User: What chemical problem does this site pose? The target is a TerB family tellurite resistance protein from Chitinophagaceae, and the binder is a 93-residue minibinder.
Target: MEQTLHNLLNPDQKAAILTVLKWVGLWVAMDVCDGAELGSNSAALLNRTASFLKFDPSSRLLKIYEQEDAEELLFDTLNTIPDVVKPWFVVESYLMLSSEGTITERAMNIALSYFEKFGITQANYLEIVQAAYIATGDS
Starting binder: MSFFFRNFKRLTKEEARKRAEEFLKKLGDSEAVEAAERLLEFYLEKLDEIKSPEGQFEILAFILAYAVFKKSNPEEKDEKIFKKILEEEIEED

Predicted structure:
């Protein structure tokens, strides 16, 4: 079996990943853009991520998270993703956090709390974010 | 100034290596550094094949994130899996 990212994940896991990234993007929209909808860079990044995962963005699986109790189901699903996917997921969340401007303290703290719920410590998350920051060159 | 995807300038191999090595020096785990350096050399060979500057930076970020992951998970034998993920990122971009 080929060990690519989209083969490591089932559709429920992909939908959950995309939902967390969207939630992060919506907090960015609120904090940076004073908006209730994703900014254009955040939306483009989310669509690029869906395409990379070979996930149909019109899938009814995304509707699951519009229901009551969606948070519990979301993080139950995320607790099943292979650990090897997690550094990629943190990097994608950092790109989302920075997609519309300077990362805000509130949006960062919210991302930290999301990732902690499926086994990434805040220290680990921040160390990966530091790596991503150096790589992407806020220089 | 903070940059987003459409404002990134393409990385040269020299600049990409410089950023990676500066981070990896501080990481302090020789096995994680060596693993990341193998992925870095593959990335540098493919750097000009990556279509967008945003992709160049994202893939470099992923390599350094892998180093942090490897340091935290020293028993994992995931380098081939991470390389396949890198290959997929390069092709997608």

Model: The site is a largely helical surface where aromatic and aliphatic side chains lie among charges of both signs. A binder has to cover the nonpolar patches while accommodating their charged neighbours. Every structure and binding effect described here is computed, not measured. Each step is compared with the parent, the best design so far.

User: What does F57Y do, in the binder's third helix?

Model: It is predicted to strengthen binding, and the mutant becomes the parent. Tyr57 rests on the target's Thr136, as Phe57 does. Its hydroxyl makes the ring more polar but finds no hydrogen bond to the target, so the contacts leave the gain unexplained.

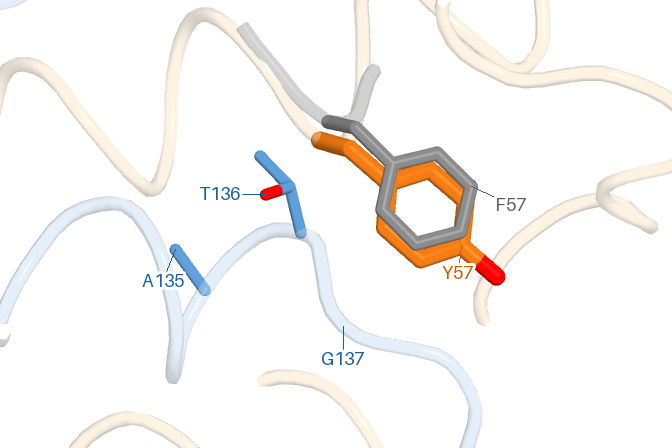
F57Y beside the target's Ala135, Thr136 and Gly137, with the old side chain gray, the new one orange and target residues blue. Only one of the repeated predictions is pictured each time, with dashes for its possible hydrogen bonds; only those that persist from model to model count as bonds in the text.

User: And F8A, in the N-terminal loop?

Model: Predicted binding is about the same, so the parent stays. Phe8 touches the target's Thr136, whereas alanine makes no lasting contact, and the binder's Phe5 picks up the target's Leu45. The ring at position 8 seems dispensable.

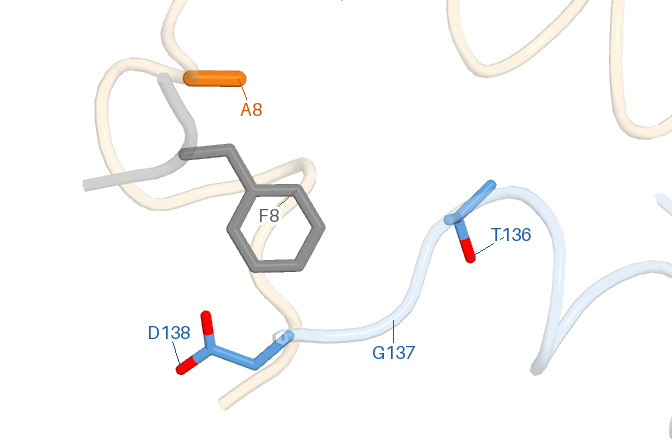
F8A with the target's Thr136, Gly137 and Asp138.

User: How does I81S fare, in the fourth helix?

Model: It comes out level in the prediction and is not kept. Ile81 lies against the target's Leu8 and Val84. Serine retains Val84, loses Leu8 and hydrogen-bonds to the target's Glu2, perhaps an even trade.

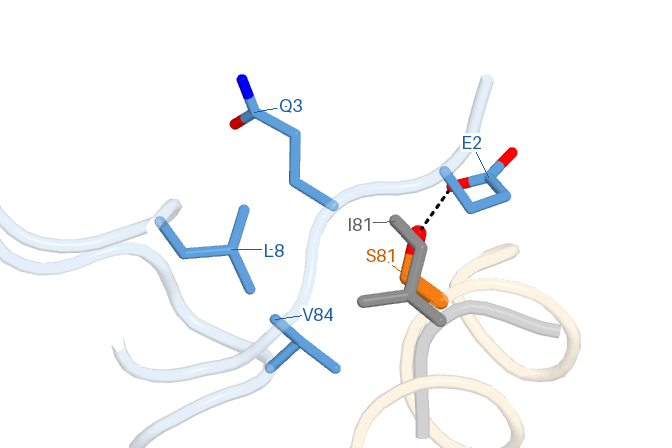
I81S with the target's Glu2, Gln3, Leu8 and Val84.

User: What about L60D, in the third helix?

Model: Predicted binding is far weaker, and the mutation is dropped. Leu60 covers the target's Ala135, but the aspartate variant cannot be placed reliably, so its contacts are unknown. A carboxylate would plausibly give up water here with only a methyl group to face.

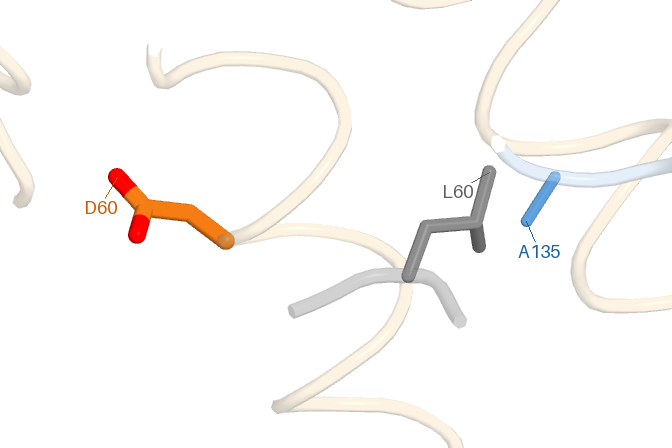
L60D near the target's Ala135, with the variant laid onto the parent's pose.

User: Back at position 81, what does I81L do?

Model: The prediction hardly moves, and Ile81 stays. Leucine keeps the target's Val84 and exchanges Leu8 for Gln3. Elsewhere, small packing contacts rearrange and the binder's Glu89 loses its hydrogen bond to the target's Trp88.

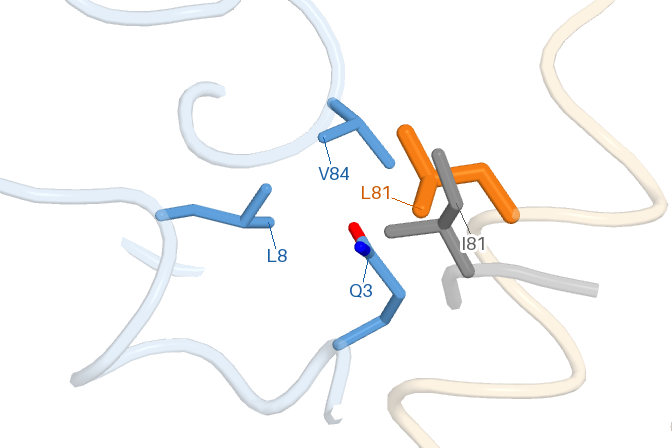
I81L with the target's Gln3, Leu8 and Val84.

User: And the charge reversal E58K, in the third helix?

Model: It comes out ahead in the prediction and joins F57Y in the parent. Glu58 forms a salt bridge with the target's Arg48 but sits near the target's Glu92. Lysine swaps that repulsion for one with Arg48, still lying on the target's Leu95, while the binder's Ile85 gains the target's Trp88. Positive charge near Glu92 may outweigh the lost bridge, though the contacts don't settle it.

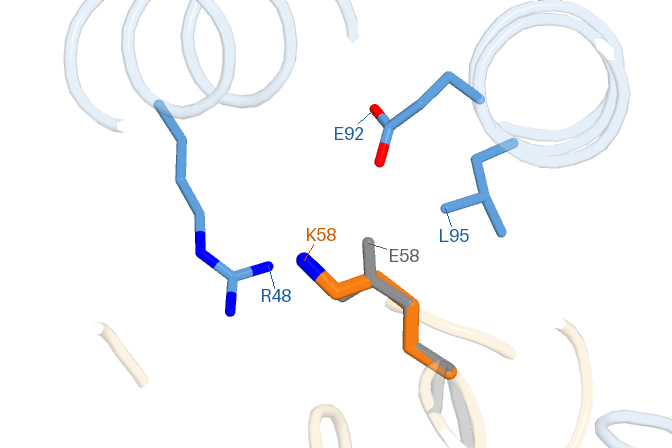
E58K with the target's Arg48, Glu92 and Leu95.

User: What happens with F62L, a turn along that helix?

Model: Predicted binding holds steady, as does the parent. Leucine reaches the target's Trp88 and Val91 just as Phe62 does, suggesting that aromaticity is optional. The binder's Lys58 gains a salt bridge to the target's Glu92, while contacts with the target's Ile134 and Pro87 lapse.

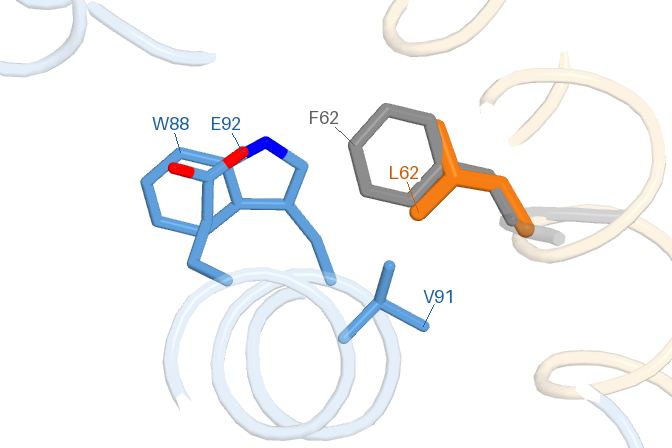
F62L with the target's Trp88, Val91 and Glu92.

User: What about L60V?

Model: It ties with the parent in the prediction and is not adopted. Valine is shorter than leucine but still covers the target's Ala135 with hydrocarbon, which may be all this spot needs.

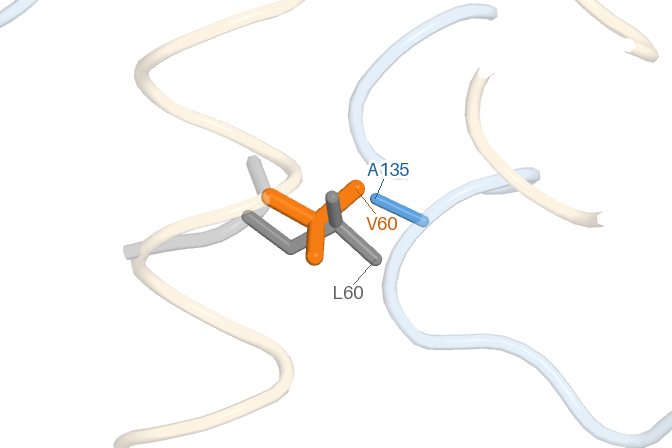
L60V beside the target's Ala135.

User: How does F8Y compare?

Model: No real change in binding is predicted, so Phe8 remains. In this parent it only grazes the target's Thr136. Tyrosine settles against that residue and hydrogen-bonds to its backbone, a bond that may merely replace one to water.

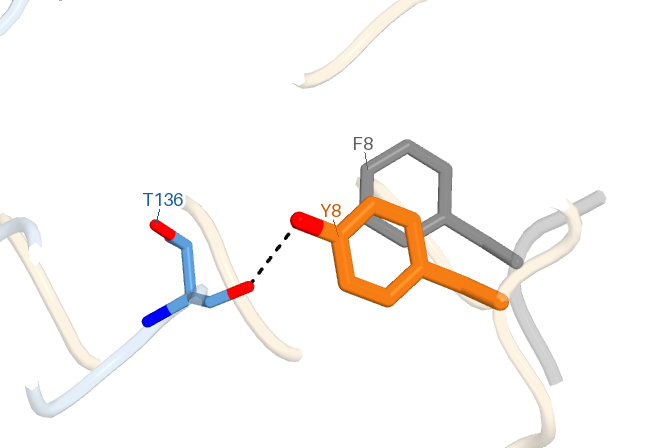
F8Y beside the target's Thr136.

User: And R19M, in the first helix?

Model: Predicted binding is essentially unchanged, and Arg19 stays. Arginine hydrogen-bonds to the target's backbone at Ile134, Ala135 and Gly137, whereas methionine simply leans on Ala135. Packing is both gained and lost elsewhere, so those bonds appear replaceable.

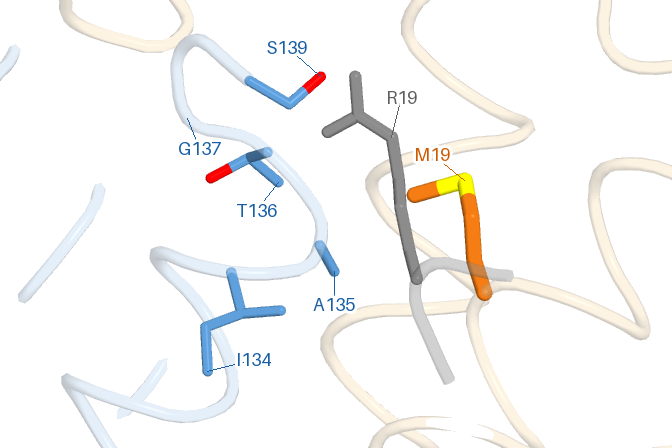
R19M with the target's Ile134 through Gly137 and Ser139.

User: What does E88R do, in the fourth helix?

Model: It is neutral in the prediction and is set aside. Glu88 touches the target's Thr4, Leu5 and Phe52 and hydrogen-bonds to the Leu5 backbone. Arginine lies on the target's His6 and Phe52, bonds to the Phe52 backbone and nears the like-charged Lys54. Either long side chain apparently finds a backbone partner.

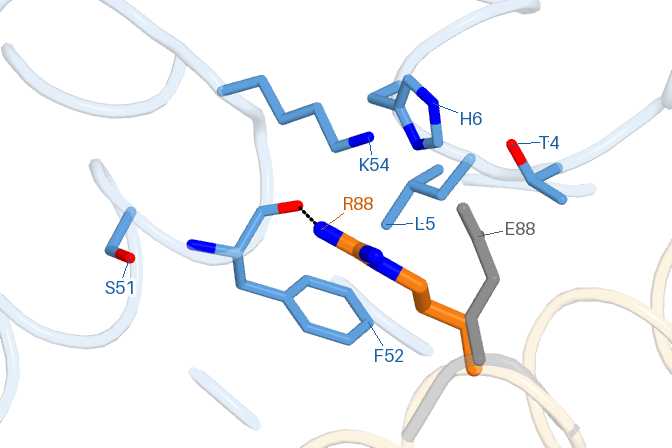
E88R with the target's Thr4, Leu5, His6, Phe52 and Lys54.

User: And L60H?

Model: This mutation is predicted to weaken binding and is discarded. Histidine still meets the target's Ala135. The binder's Lys58 gains a bridge to the target's Glu92, and its Ala65 loses the target's Pro87. With valine tolerated and aspartate far behind, the likely problem is polarity against a nonpolar patch.

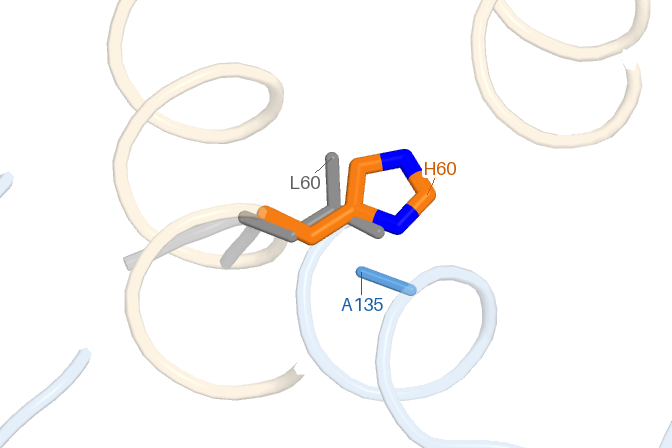
L60H beside the target's Ala135.

User: What about K58Y?

Model: It comes out far behind in the prediction, so Lys58 stays. Lysine lies on the target's Leu95 near Arg48. Tyrosine touches the target's Val91, Glu92 and Leu95 and hydrogen-bonds to Trp88 and Glu92. However, the binder's Arg19, Phe62 and Ala65 lose their holds on the target's Ile134, Val91 and Pro87. The rigid ring may gain its contacts by disturbing the wider fit.

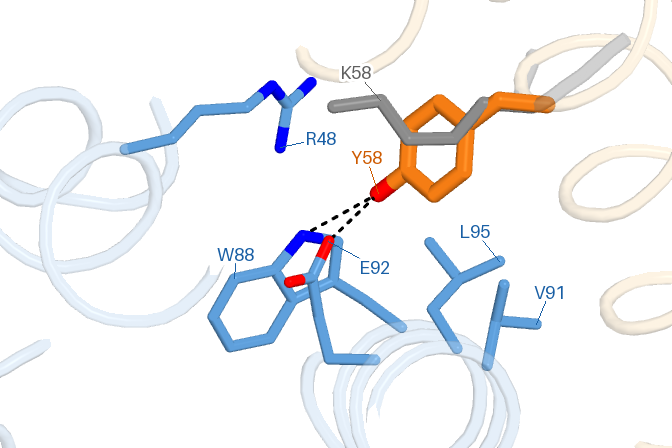
K58Y with the target's Arg48, Trp88, Val91, Glu92 and Leu95.

User: How does F5Y fare, in the N-terminal loop?

Model: Binding is predicted to stay much the same, and the parent stands. Phe5 brushes the target's Asn41 and Ser99. Tyrosine hydrogen-bonds to the target's Asn41 and Glu100 and rests on Glu100 and Gly101, but pinning down a loop may cost what it gains.

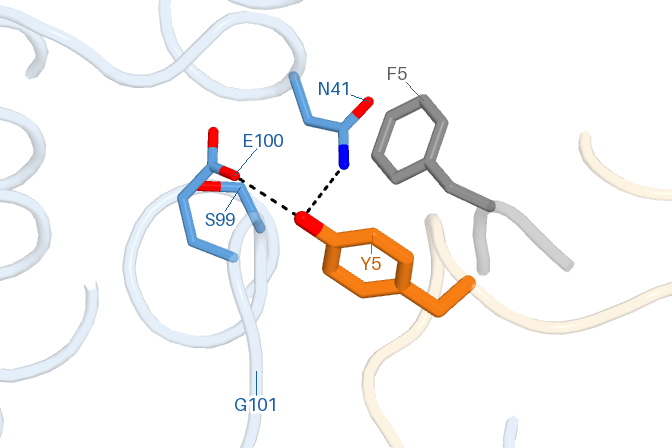
F5Y with the target's Asn41, Ser99, Glu100 and Gly101, the old binder laid onto the new pose.

User: And K84N, in the fourth helix?

Model: The prediction shows no clear difference, so Lys84 remains. Its salt bridge with the target's Glu2 gives way to a hydrogen bond from asparagine to the target's Gln3 backbone. Both partners lie in a terminal loop, where neither interaction may be worth much.

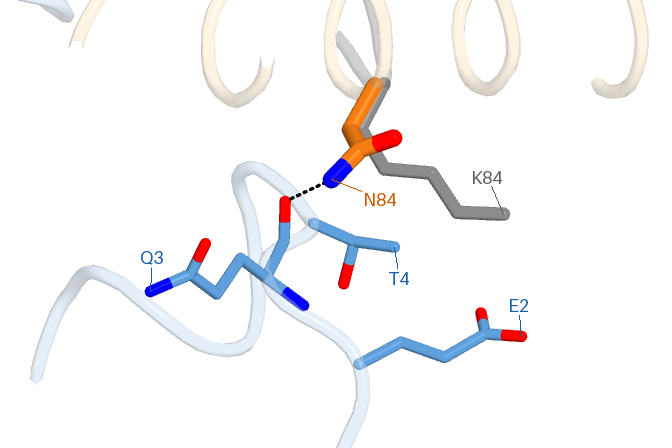
K84N with the target's Glu2, Gln3 and Thr4.

User: What does F5R do?

Model: It comes out even in the prediction and is not carried forward. Phenylalanine's faint contacts with the target's Asn41 and Ser99 are replaced by a hydrogen bond to the target's Glu100 backbone. Position 5 seems indifferent to ring or charge.

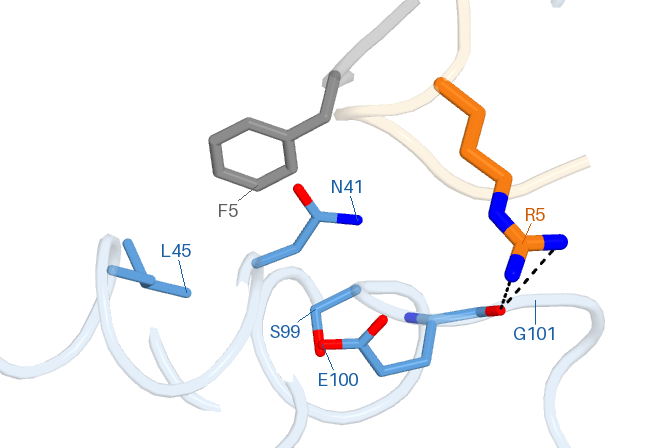
F5R with the target's Asn41, Leu45, Ser99, Glu100 and Gly101.

User: What about S72E, in the third helix?

Model: Predicted binding is comparable, and Ser72 stays. Serine and glutamate both only skim the target's Asn124, so the added charge probably remains in water.

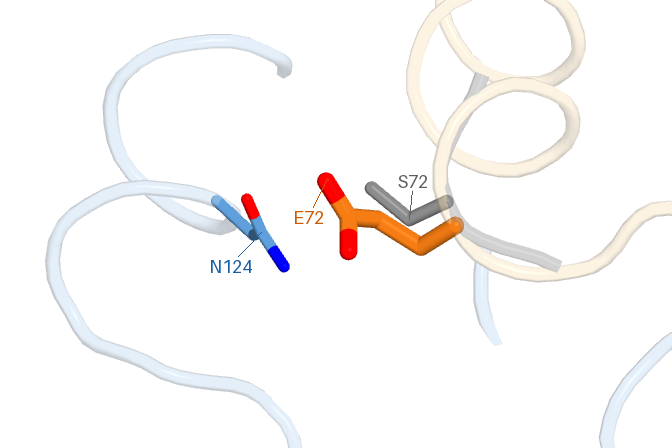
S72E beside the target's Asn124.

User: And F62Y?

Model: It matches the parent in the prediction and is not kept. Tyrosine preserves phenylalanine's packing on the target's Trp88 and Val91 and adds a hydrogen bond to the target's Glu92. As with leucine, covering the nonpolar pair seems to be what counts.

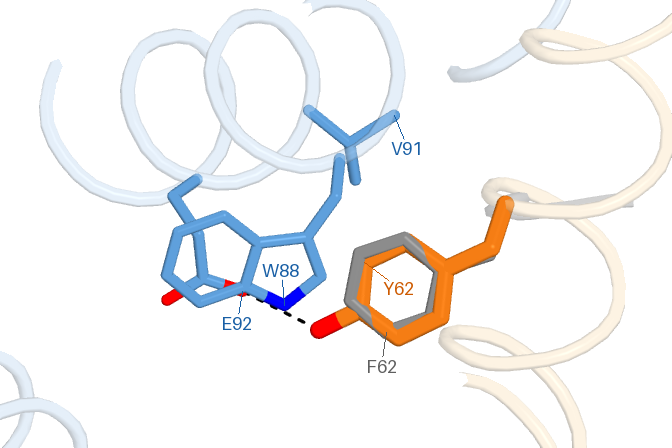
F62Y with the target's Trp88, Val91 and Glu92.

User: Which design is best overall?

Model: The one carrying F57Y and E58K. Its predicted binding is far stronger than the starting binder's, and its interface is modelled with confidence.
Final binder: MSFFFRNFKRLTKEEARKRAEEFLKKLGDSEAVEAAERLLEFYLEKLDEIKSPEGQYKILAFILAYAVFKKSNPEEKDEKIFKKILEEEIEED

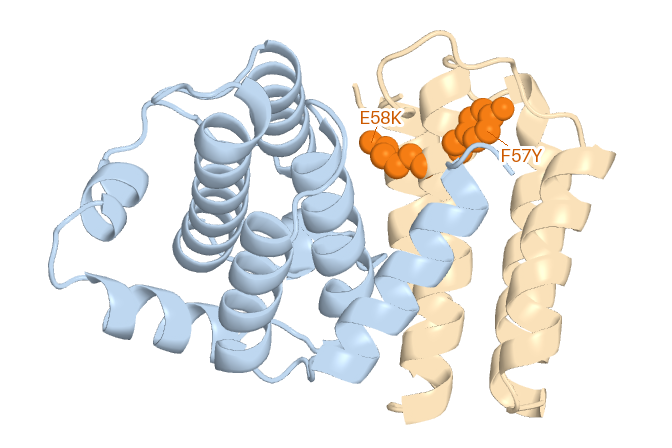
The final complex, with the target pale blue, the binder pale orange and the side chains that differ from the start as orange spheres.

User: So what does this target want from a binder?

Model: The predictions favor a largely nonpolar face on the third helix. Binder position 60 needs an aliphatic side chain, leucine or valine, over the target's Ala135. Position 62 accepts phenylalanine, leucine or tyrosine against the target's Trp88 and Val91. Tyrosine is preferred to phenylalanine at 57, on the target's Thr136, and flexible, positive lysine does best of those tried at 58, near the target's Arg48, Glu92 and Leu95.

The binder's Phe23, Ala61, Leu64, Ala65 and Val68 cover the target's helix from Glu127 to Ile134, while its Phe69, Phe82 and Ile85 cover the target's Val84, Pro87 and Trp88. These are modelled contacts, untested by mutation. Binder positions 5, 8, 19, 72, 81, 84 and 88 tolerate the changes tried, and new hydrogen bonds there bring no predicted gain. The predictions argue against charged or polar side chains at 60 and a bulky tyrosine ring at 58.